Designing a nanobody against UPF0250 protein EA417_04415

The most distinctive residue at this site is the target's very last one, a leucine that ends a strand, with a helix and several basic side chains nearby. The target is the gammaproteobacterial UPF0250 protein EA417_04415. Nothing here was measured: all structures and binding effects are computational predictions.

Target sequence: MSDSKMPRIEFPCRYPVKVMGENVDDFPALVLEVGQRHADGLDRDAMSVRASRNGRWVAVTLMIEARSESQLKALHADLQATGRVTLVL

Starting nanobody: QVQLQESGGGLVQPGGSLRLSCAASGRLFNVKGESWFRQAPGKEREFVATAIRIGGLLFYADSVQGRFTVSRDNAKNTVYLQMNSLKPEDTAVYYCAIAIERDGDDLEVYWGQGTQVTVSS

In silico complex, binder last:
Amino acid sequence: MSDSKMPRIEFPCRYPVKVMGENVDDFPALVLEVGQRHADGLDRDAMSVRASRNGRWVAVTLMIEARSESQLKALHADLQATGRVTLVL
Amino acid sequence: QVQLQESGGGLVQPGGSLRLSCAASGRLFNVKGESWFRQAPGKEREFVATAIRIGGLLFYADSVQGRFTVSRDNAKNTVYLQMNSLKPEDTAVYYCAIAIERDGDDLEVYWGQGTQVTVSS
């Protein structure tokens, strides 16, 4: 299937921030806490968690209302700064 | 299923430029983004830049902001890292990674083997 890509984002929009890190007890809670500093109304209902098939990694998706590109950049930077994140999309 | 090959590394003087390439092949359905990381001897791997497919968003580490630029050639399945105003602290092995979503929600990350960049006089 070919990629479908939006060449730009119109804000506000619902944006799925995907965060991958090691599968340790507090990783999803850490990701949610960081997300809450950058997006209003973010709770557990907006978070989904999936372990990798071998259980070593966890992918956390936060569905946020993204209000600006600068908000997303600040969130991305704070997630990377935890030192616990393998990849943020 | 996916292979990544970095190239373009080398030895360059401070202030110089290099362009790294990351060519991807294999099952490239539903790519979500591409990232560059680097690792210097004795240090942990460090985030450099990410290009996200949704919205075309670009993110850079503070240490490279304004000096490095990510771009993509979709026809060639290749992502580039243009590195300008290079400093000795940019010396590292540079790795590219791509994230692919399989089966709706199974995120897979593939890494290249790395390419050495050395900035020294």
């Amino acid at each position: 299937m070919s990629d479908s890509k939006m060449p730009r984002i119109e804000f506000p929009c619902r944006y799925p921030v995907k965060v991958m890190g090691e599968n340790v007890d507090d990783f999803p809670a850490l990701v949610l806490e960081v997300g809450q500093r950058h997006a209003d109304g973010l709770d557990r209902d907006a978070m989904s968690v999936r372990a990798s098939r071998n259980g070593r990694w966890v992918a956390v998706t936060l569905m946020i209302e993204a209000r600006s590109e600068s908000q997303l950049k600040a969130l991305h930077a704070d997630l990377q700064a935890t030192g616990r994140v393998t990849l943020v999309l | 299923q996916v292979q990544l090959q970095e190239s373009g590394g080398g030895l360059v003087q401070p202030g110089g430029s290099l362009r790294l390439s990351c060519a991807a092949s294999g099952r490239l359905f539903n790519v979500k983004g591409e990232s560059w990381f680097r690792q210097a001897p004795g240090k942990e791997r460090e985030f450099v830049a990410t290009a996200i497919r949704i919205g075309g968003l670009l993110f850079y580490a503070d240490s490279v902001q304004g000096r490095f630029t990510v771009s993509r050639d979709n026809a060639k399945n290749t992502v580039y890292l243009q590195m300008n105003s290079l400093k000795p602290e940019d010396t590292a092995v540079y790795y590219c990674a791509i994230a692919i979503e399989r089966d709706g929600d199974d995120l897979e990350v593939y890494w290249g083997q790395g390419t050495q960049v050395t900035v020294s006089s």

Numbering is sequential along each chain, rather than by an antibody scheme. At the start, binder I52, A99 and L107 surrounded that terminal leucine, L89. Binder F47 and F59 lay against the target's helix around H76, while acidic CDR3 residues paired with target K18, R50 and R53. All swaps below are in the binder, and each variant was compared with the parent, meaning the best design up to that point.

1. D105G was predicted to leave binding about the same. This CDR3 aspartate had formed a salt bridge with target R50, which glycine only grazed. Binder D106 took over the pairing, probably covering the loss. The parent stayed.

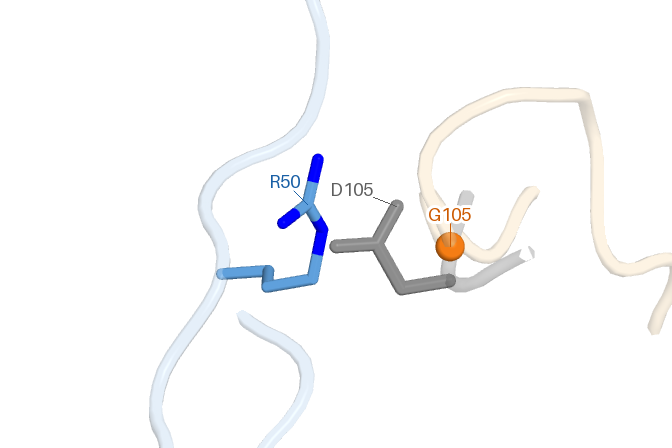
D105G beside target R50, with the old side chain in gray, the new one in orange and target residues in blue. These views use one predicted model apiece and draw its polar contacts as dashes; only those that persist from model to model count as bonds in the text.

2. R53H with V109W made no appreciable difference to predicted binding and was not kept. Binder position 53, in CDR2, had no lasting contact as either residue. In CDR3, tryptophan lay against target M20 and T86 where valine had met L87, apparently trading one contact patch for another.

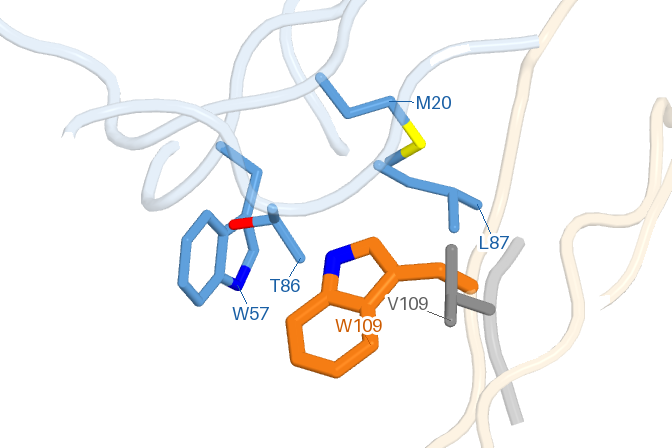
V109W with target M20, W57, T86 and L87.

3. R53Y, A99T and D106P were predicted to bind much like the parent, which was retained. Binder Y53 made no steady contact, and T99 touched target L89 as alanine had. Proline exchanged the salt bridge to target R53 for packing along target R50, A51 and S52, suggesting that this edge could accept a neutral partner.

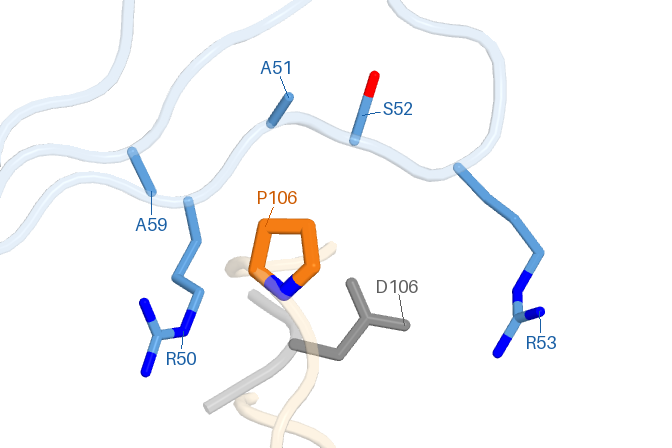
D106P with target R50, A51, S52, R53 and A59.

4. K32L with D106Y was predicted to strengthen binding and became the parent. In CDR1, lysine had only brushed target L89, whereas leucine packed against both L89 and K18. Replacing a positive charge near K18 with a hydrophobic group plausibly helped. Tyrosine gave up the salt bridge to target R53 and just reached A51, though neither swap was tested alone.

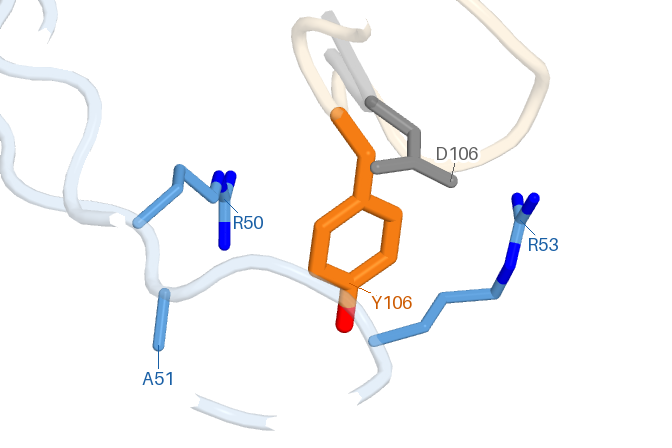
D106Y with target R50, A51 and R53.

5. I52S was predicted to bind better and was carried forward. Serine kept this CDR2 position's contact with target L89, although binder A99 lost its own. The new contacts came from nearby binder I54, which settled onto target Y15, P16 and K18. The smaller side chain may have let the loop sit closer to that strand.

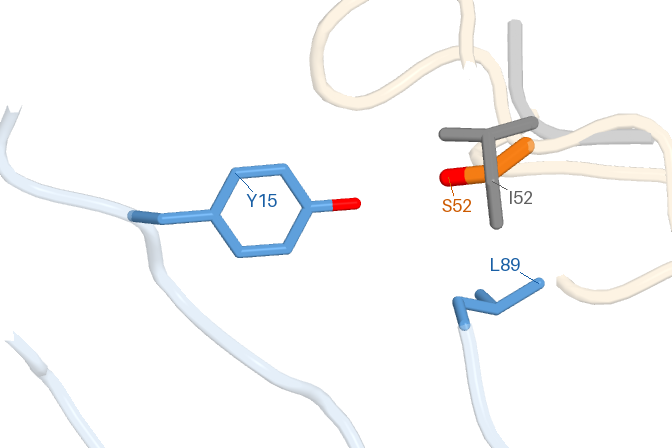
I52S with target Y15 and L89.

6. G55S with L57P, both in CDR2, was predicted to weaken binding sharply and was dropped. Serine only skimmed the target, like glycine, while proline kept target E69 and L72 but lost Y15. The binder shifted, pulling its L32 off target K18 and its S52 off L89. Both swaps restrict the backbone, which may have disturbed the loop.

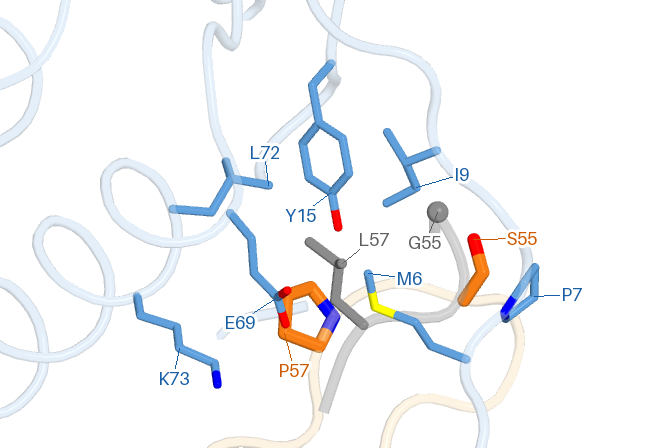
L57P and G55S with target M6, P7, Y15, E69 and L72.

7. L32M, T50Y and L57W were far less likely to bind, by the model, and were discarded. In CDR2, tyrosine hydrogen-bonded to the backbone of target V88, and tryptophan reached M6, P7 and H76 and bonded to Y15. But methionine lost target K18, and the binder moved, separating its F47 from H76 and its I54 from Y15. The large rings perhaps gained contacts by displacing existing ones.

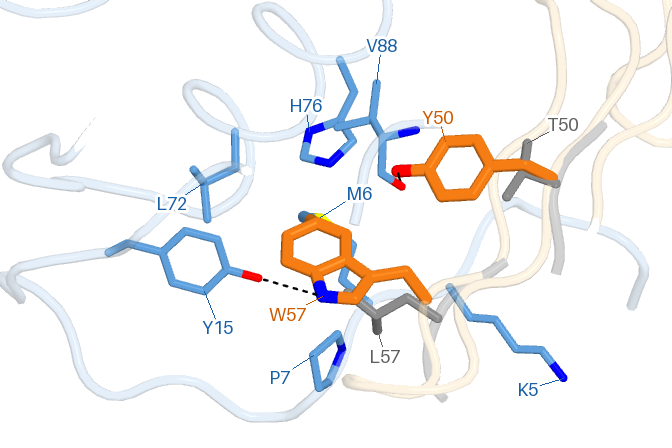
L57W and T50Y with target M6, P7, Y15, H76 and V88, the old binder laid onto the new pose.

8. S35G with F59Y was predicted to bind worse, so the parent stood. Glycine removed a faint CDR1 contact with target L87, and tyrosine lay on target K73 and H76 just as phenylalanine had. Binder D105 lost a salt bridge it had by then formed with K18, but the contacts gave no clear cause.

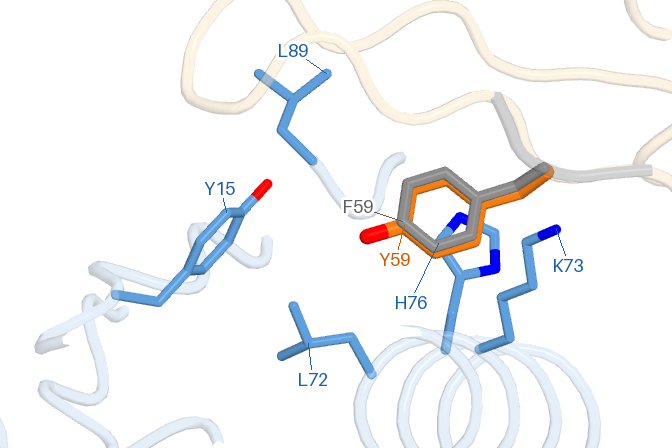
F59Y with target Y15, L72, K73, H76 and L89.

9. L32E, G56N and E101L left predicted binding roughly unchanged and were not adopted. Binder E32 lost target L89 but formed a salt bridge with K18, while position 101 in CDR3 gave up its own. In CDR2, N56 added a hydrogen bond to the backbone of target M6. The acidic partner for K18 had moved between loops, and gains and losses seemed to cancel.

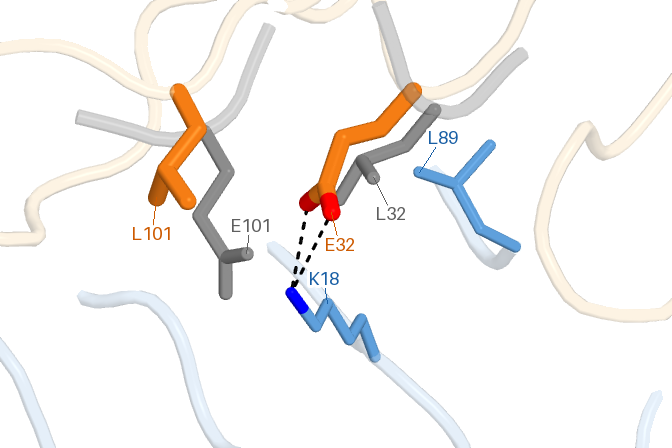
L32E and E101L with target K18 and L89.

10. G56N, G104P and D105G were predicted to improve binding and formed the next parent. Asparagine packed on target M6, which glycine had scarcely reached. In CDR3, proline only grazed target R50, and G105 surrendered a salt bridge to K18 and a hydrogen bond to S48. Binder A99 gained target L87. A more favorable loop shape is one possible explanation, but no single swap could be credited.

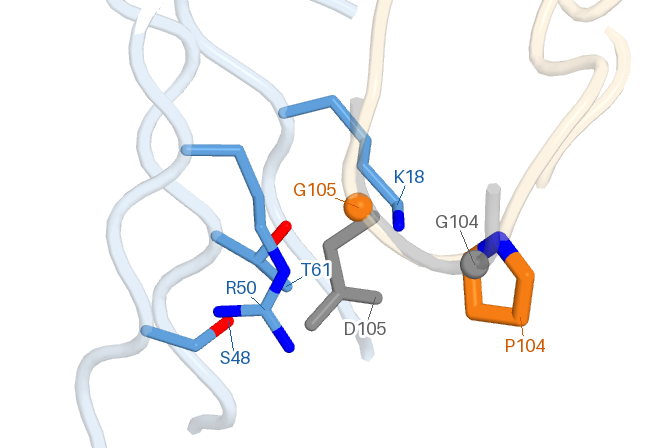
D105G and G104P with target K18, S48, R50 and T61.

11. T50K with Y106L weakened predicted binding and was set aside. Threonine had made only light contact, whereas lysine hydrogen-bonded to target H76 and the V88 backbone. Leucine still met target R50, but binder S52 lost L89. The cost of burying a charge may have outweighed the new bonds.

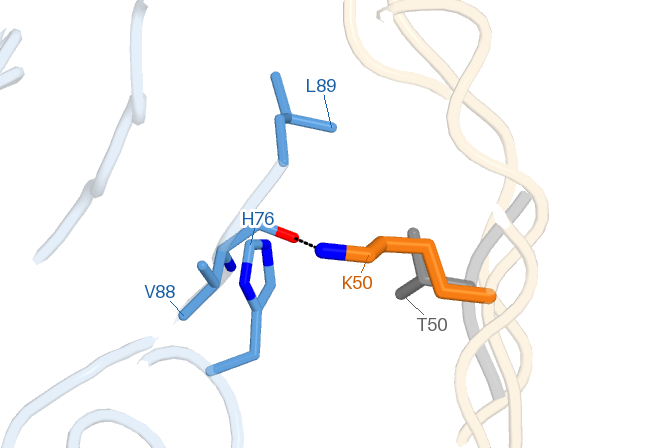
T50K with target H76, V88 and L89.

12. T50Y, F59H and P104N were predicted to bind much worse and were not kept. Tyrosine packed against target H76, V88 and L89, histidine retained K73 and H76, and the N104 backbone bonded to R50. These contacts did not explain the drop. Crowding at position 50, a more polar ring at 59 or a looser CDR3 could each have contributed.

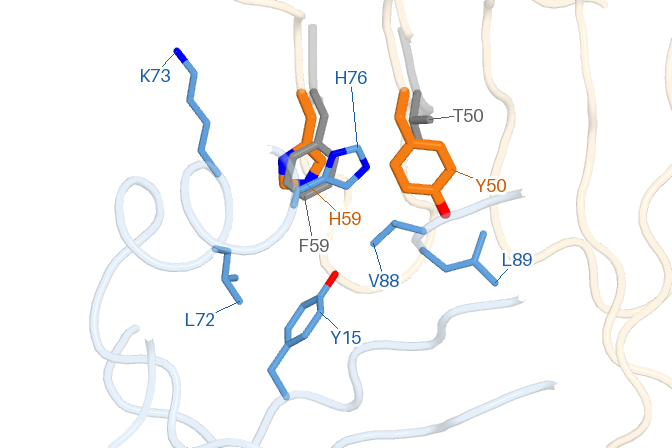
F59H and T50Y with target K73, H76, V88 and L89.

13. L32A, G33P and I54T made binding much less likely, by the model, and the parent remained. Neither new CDR1 residue held a contact, so leucine's packing on target K18 and L89 vanished. Threonine kept target Y15 and P16 and added a backbone hydrogen bond, but also lost K18. Stripping hydrophobic cover from this patch was probably costly.

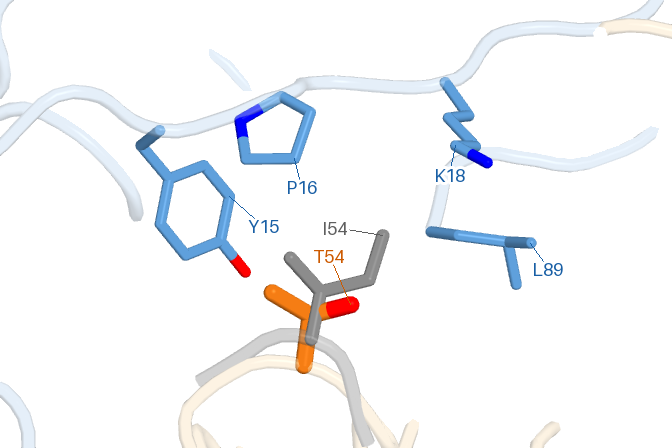
I54T with target Y15, P16, K18 and L89.

14. G33Y, G55Y and G105E were predicted to weaken binding greatly and were rejected. Binder Y33 packed on target L87 and L89, and Y55 on I9 and Y15, while E105 hardly reached R50. Binder S52 and A99 lost L89 and L87, respectively. The three glycines may have provided room or backbone freedom that larger residues could not.

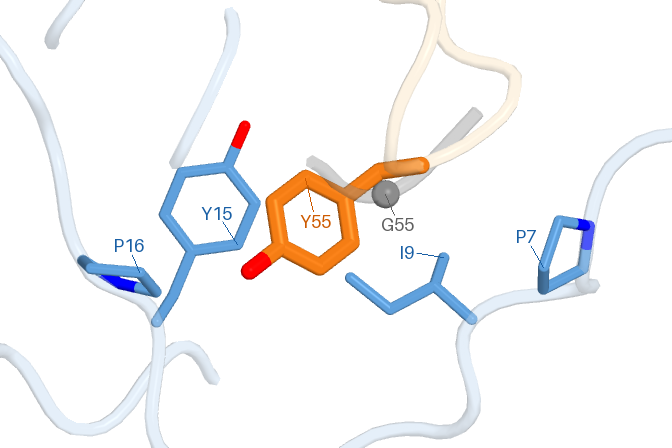
G55Y with target P7, I9, Y15 and P16.

15. L32F with S35E was predicted to bind far worse, leaving the parent in place. Phenylalanine kept both of leucine's partners, and glutamate hydrogen-bonded to target Q80 and the V88 backbone. Binder L107 lost target A59, a small change for so large a fall. A partly buried acid or an oversized ring might have been responsible.

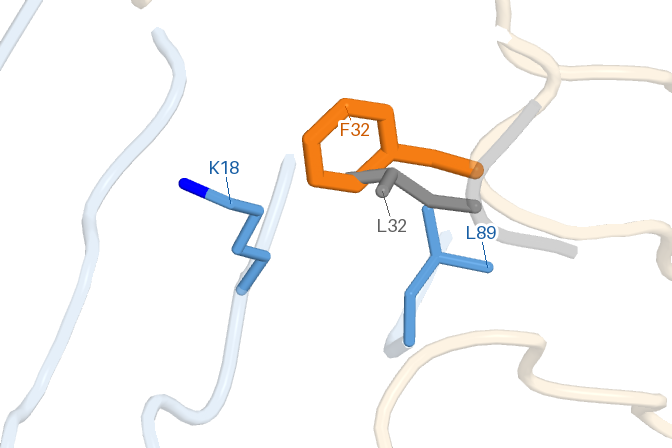
L32F with target K18 and L89.

16. T50D, G55S and L58A lowered predicted binding and were not carried forward. Aspartate hydrogen-bonded to target H76 and Q80, serine stayed peripheral, and alanine lost a slight CDR2 contact with K73. The binder shifted, taking its L32 off target K18 and its I54 off Y15 and P16. The polar gains apparently did not repay that lost packing.

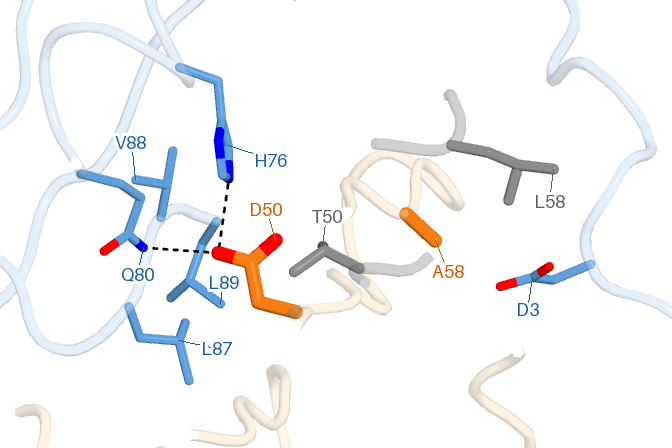
T50D and L58A with target H76, Q80, L87, V88 and L89.

17. Y106F was predicted to bind about as well as the parent and did not replace it. Phenylalanine kept target R50 and also touched A51 and S52, so the tyrosine hydroxyl appeared dispensable.

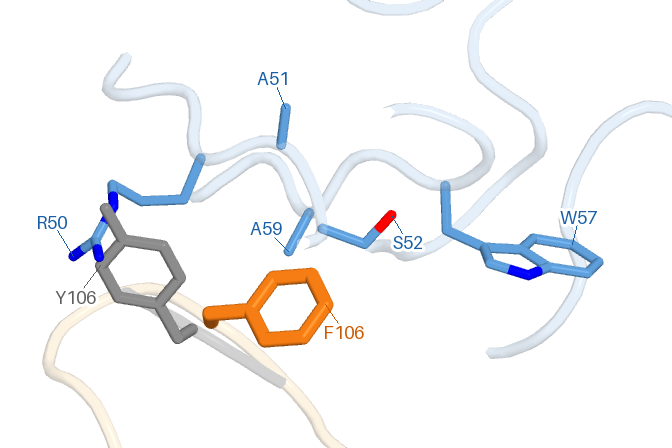
Y106F with target R50, A51, S52, W57 and A59.

The best design overall was variant 10, carrying K32L, I52S, G56N, G104P, D105G and D106Y. It was predicted to bind far better than the starting nanobody, with a confidently modelled interface.

Final nanobody: QVQLQESGGGLVQPGGSLRLSCAASGRLFNVLGESWFRQAPGKEREFVATASRIGNLLFYADSVQGRFTVSRDNAKNTVYLQMNSLKPEDTAVYYCAIAIERDPGYLEVYWGQGTQVTVSS

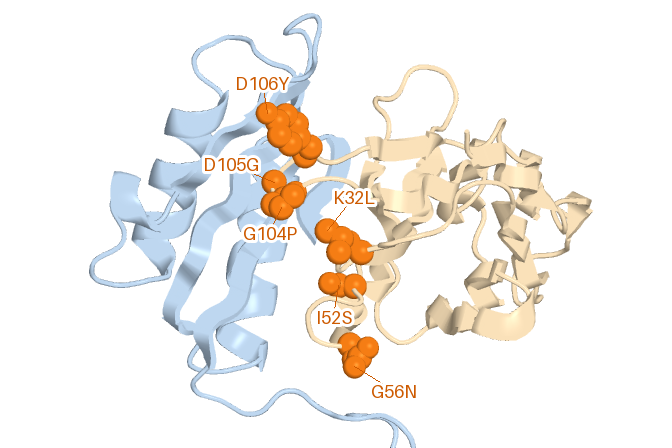
The whole final complex, with the target in pale blue, the binder in pale orange and side chains that differ from the start as orange spheres.

For this target, the predictions favored moderately sized hydrophobic side chains over the strands: binder L32 on target K18 and L89, I54 on Y15, P16 and K18, and A99, L107 and V109 across M20 and L87. A small serine at binder position 52 suited L89 better than isoleucine. Binder F47, L57 and F59 covered the helix from target E69 to Q80, and N56 reached M6. Target K18 kept an acidic partner, E101 in the final design, while either tyrosine or phenylalanine at binder position 106 served against R50.

The predictions disfavored variants with bulky or charged replacements for binder T50, or with changes to G33, S35, G55, L57 or F59, although all of those came bundled with other swaps. Above all, they favored preserving the packing around target Y15, K18 and L89 over adding hydrogen bonds or large rings that disturbed it.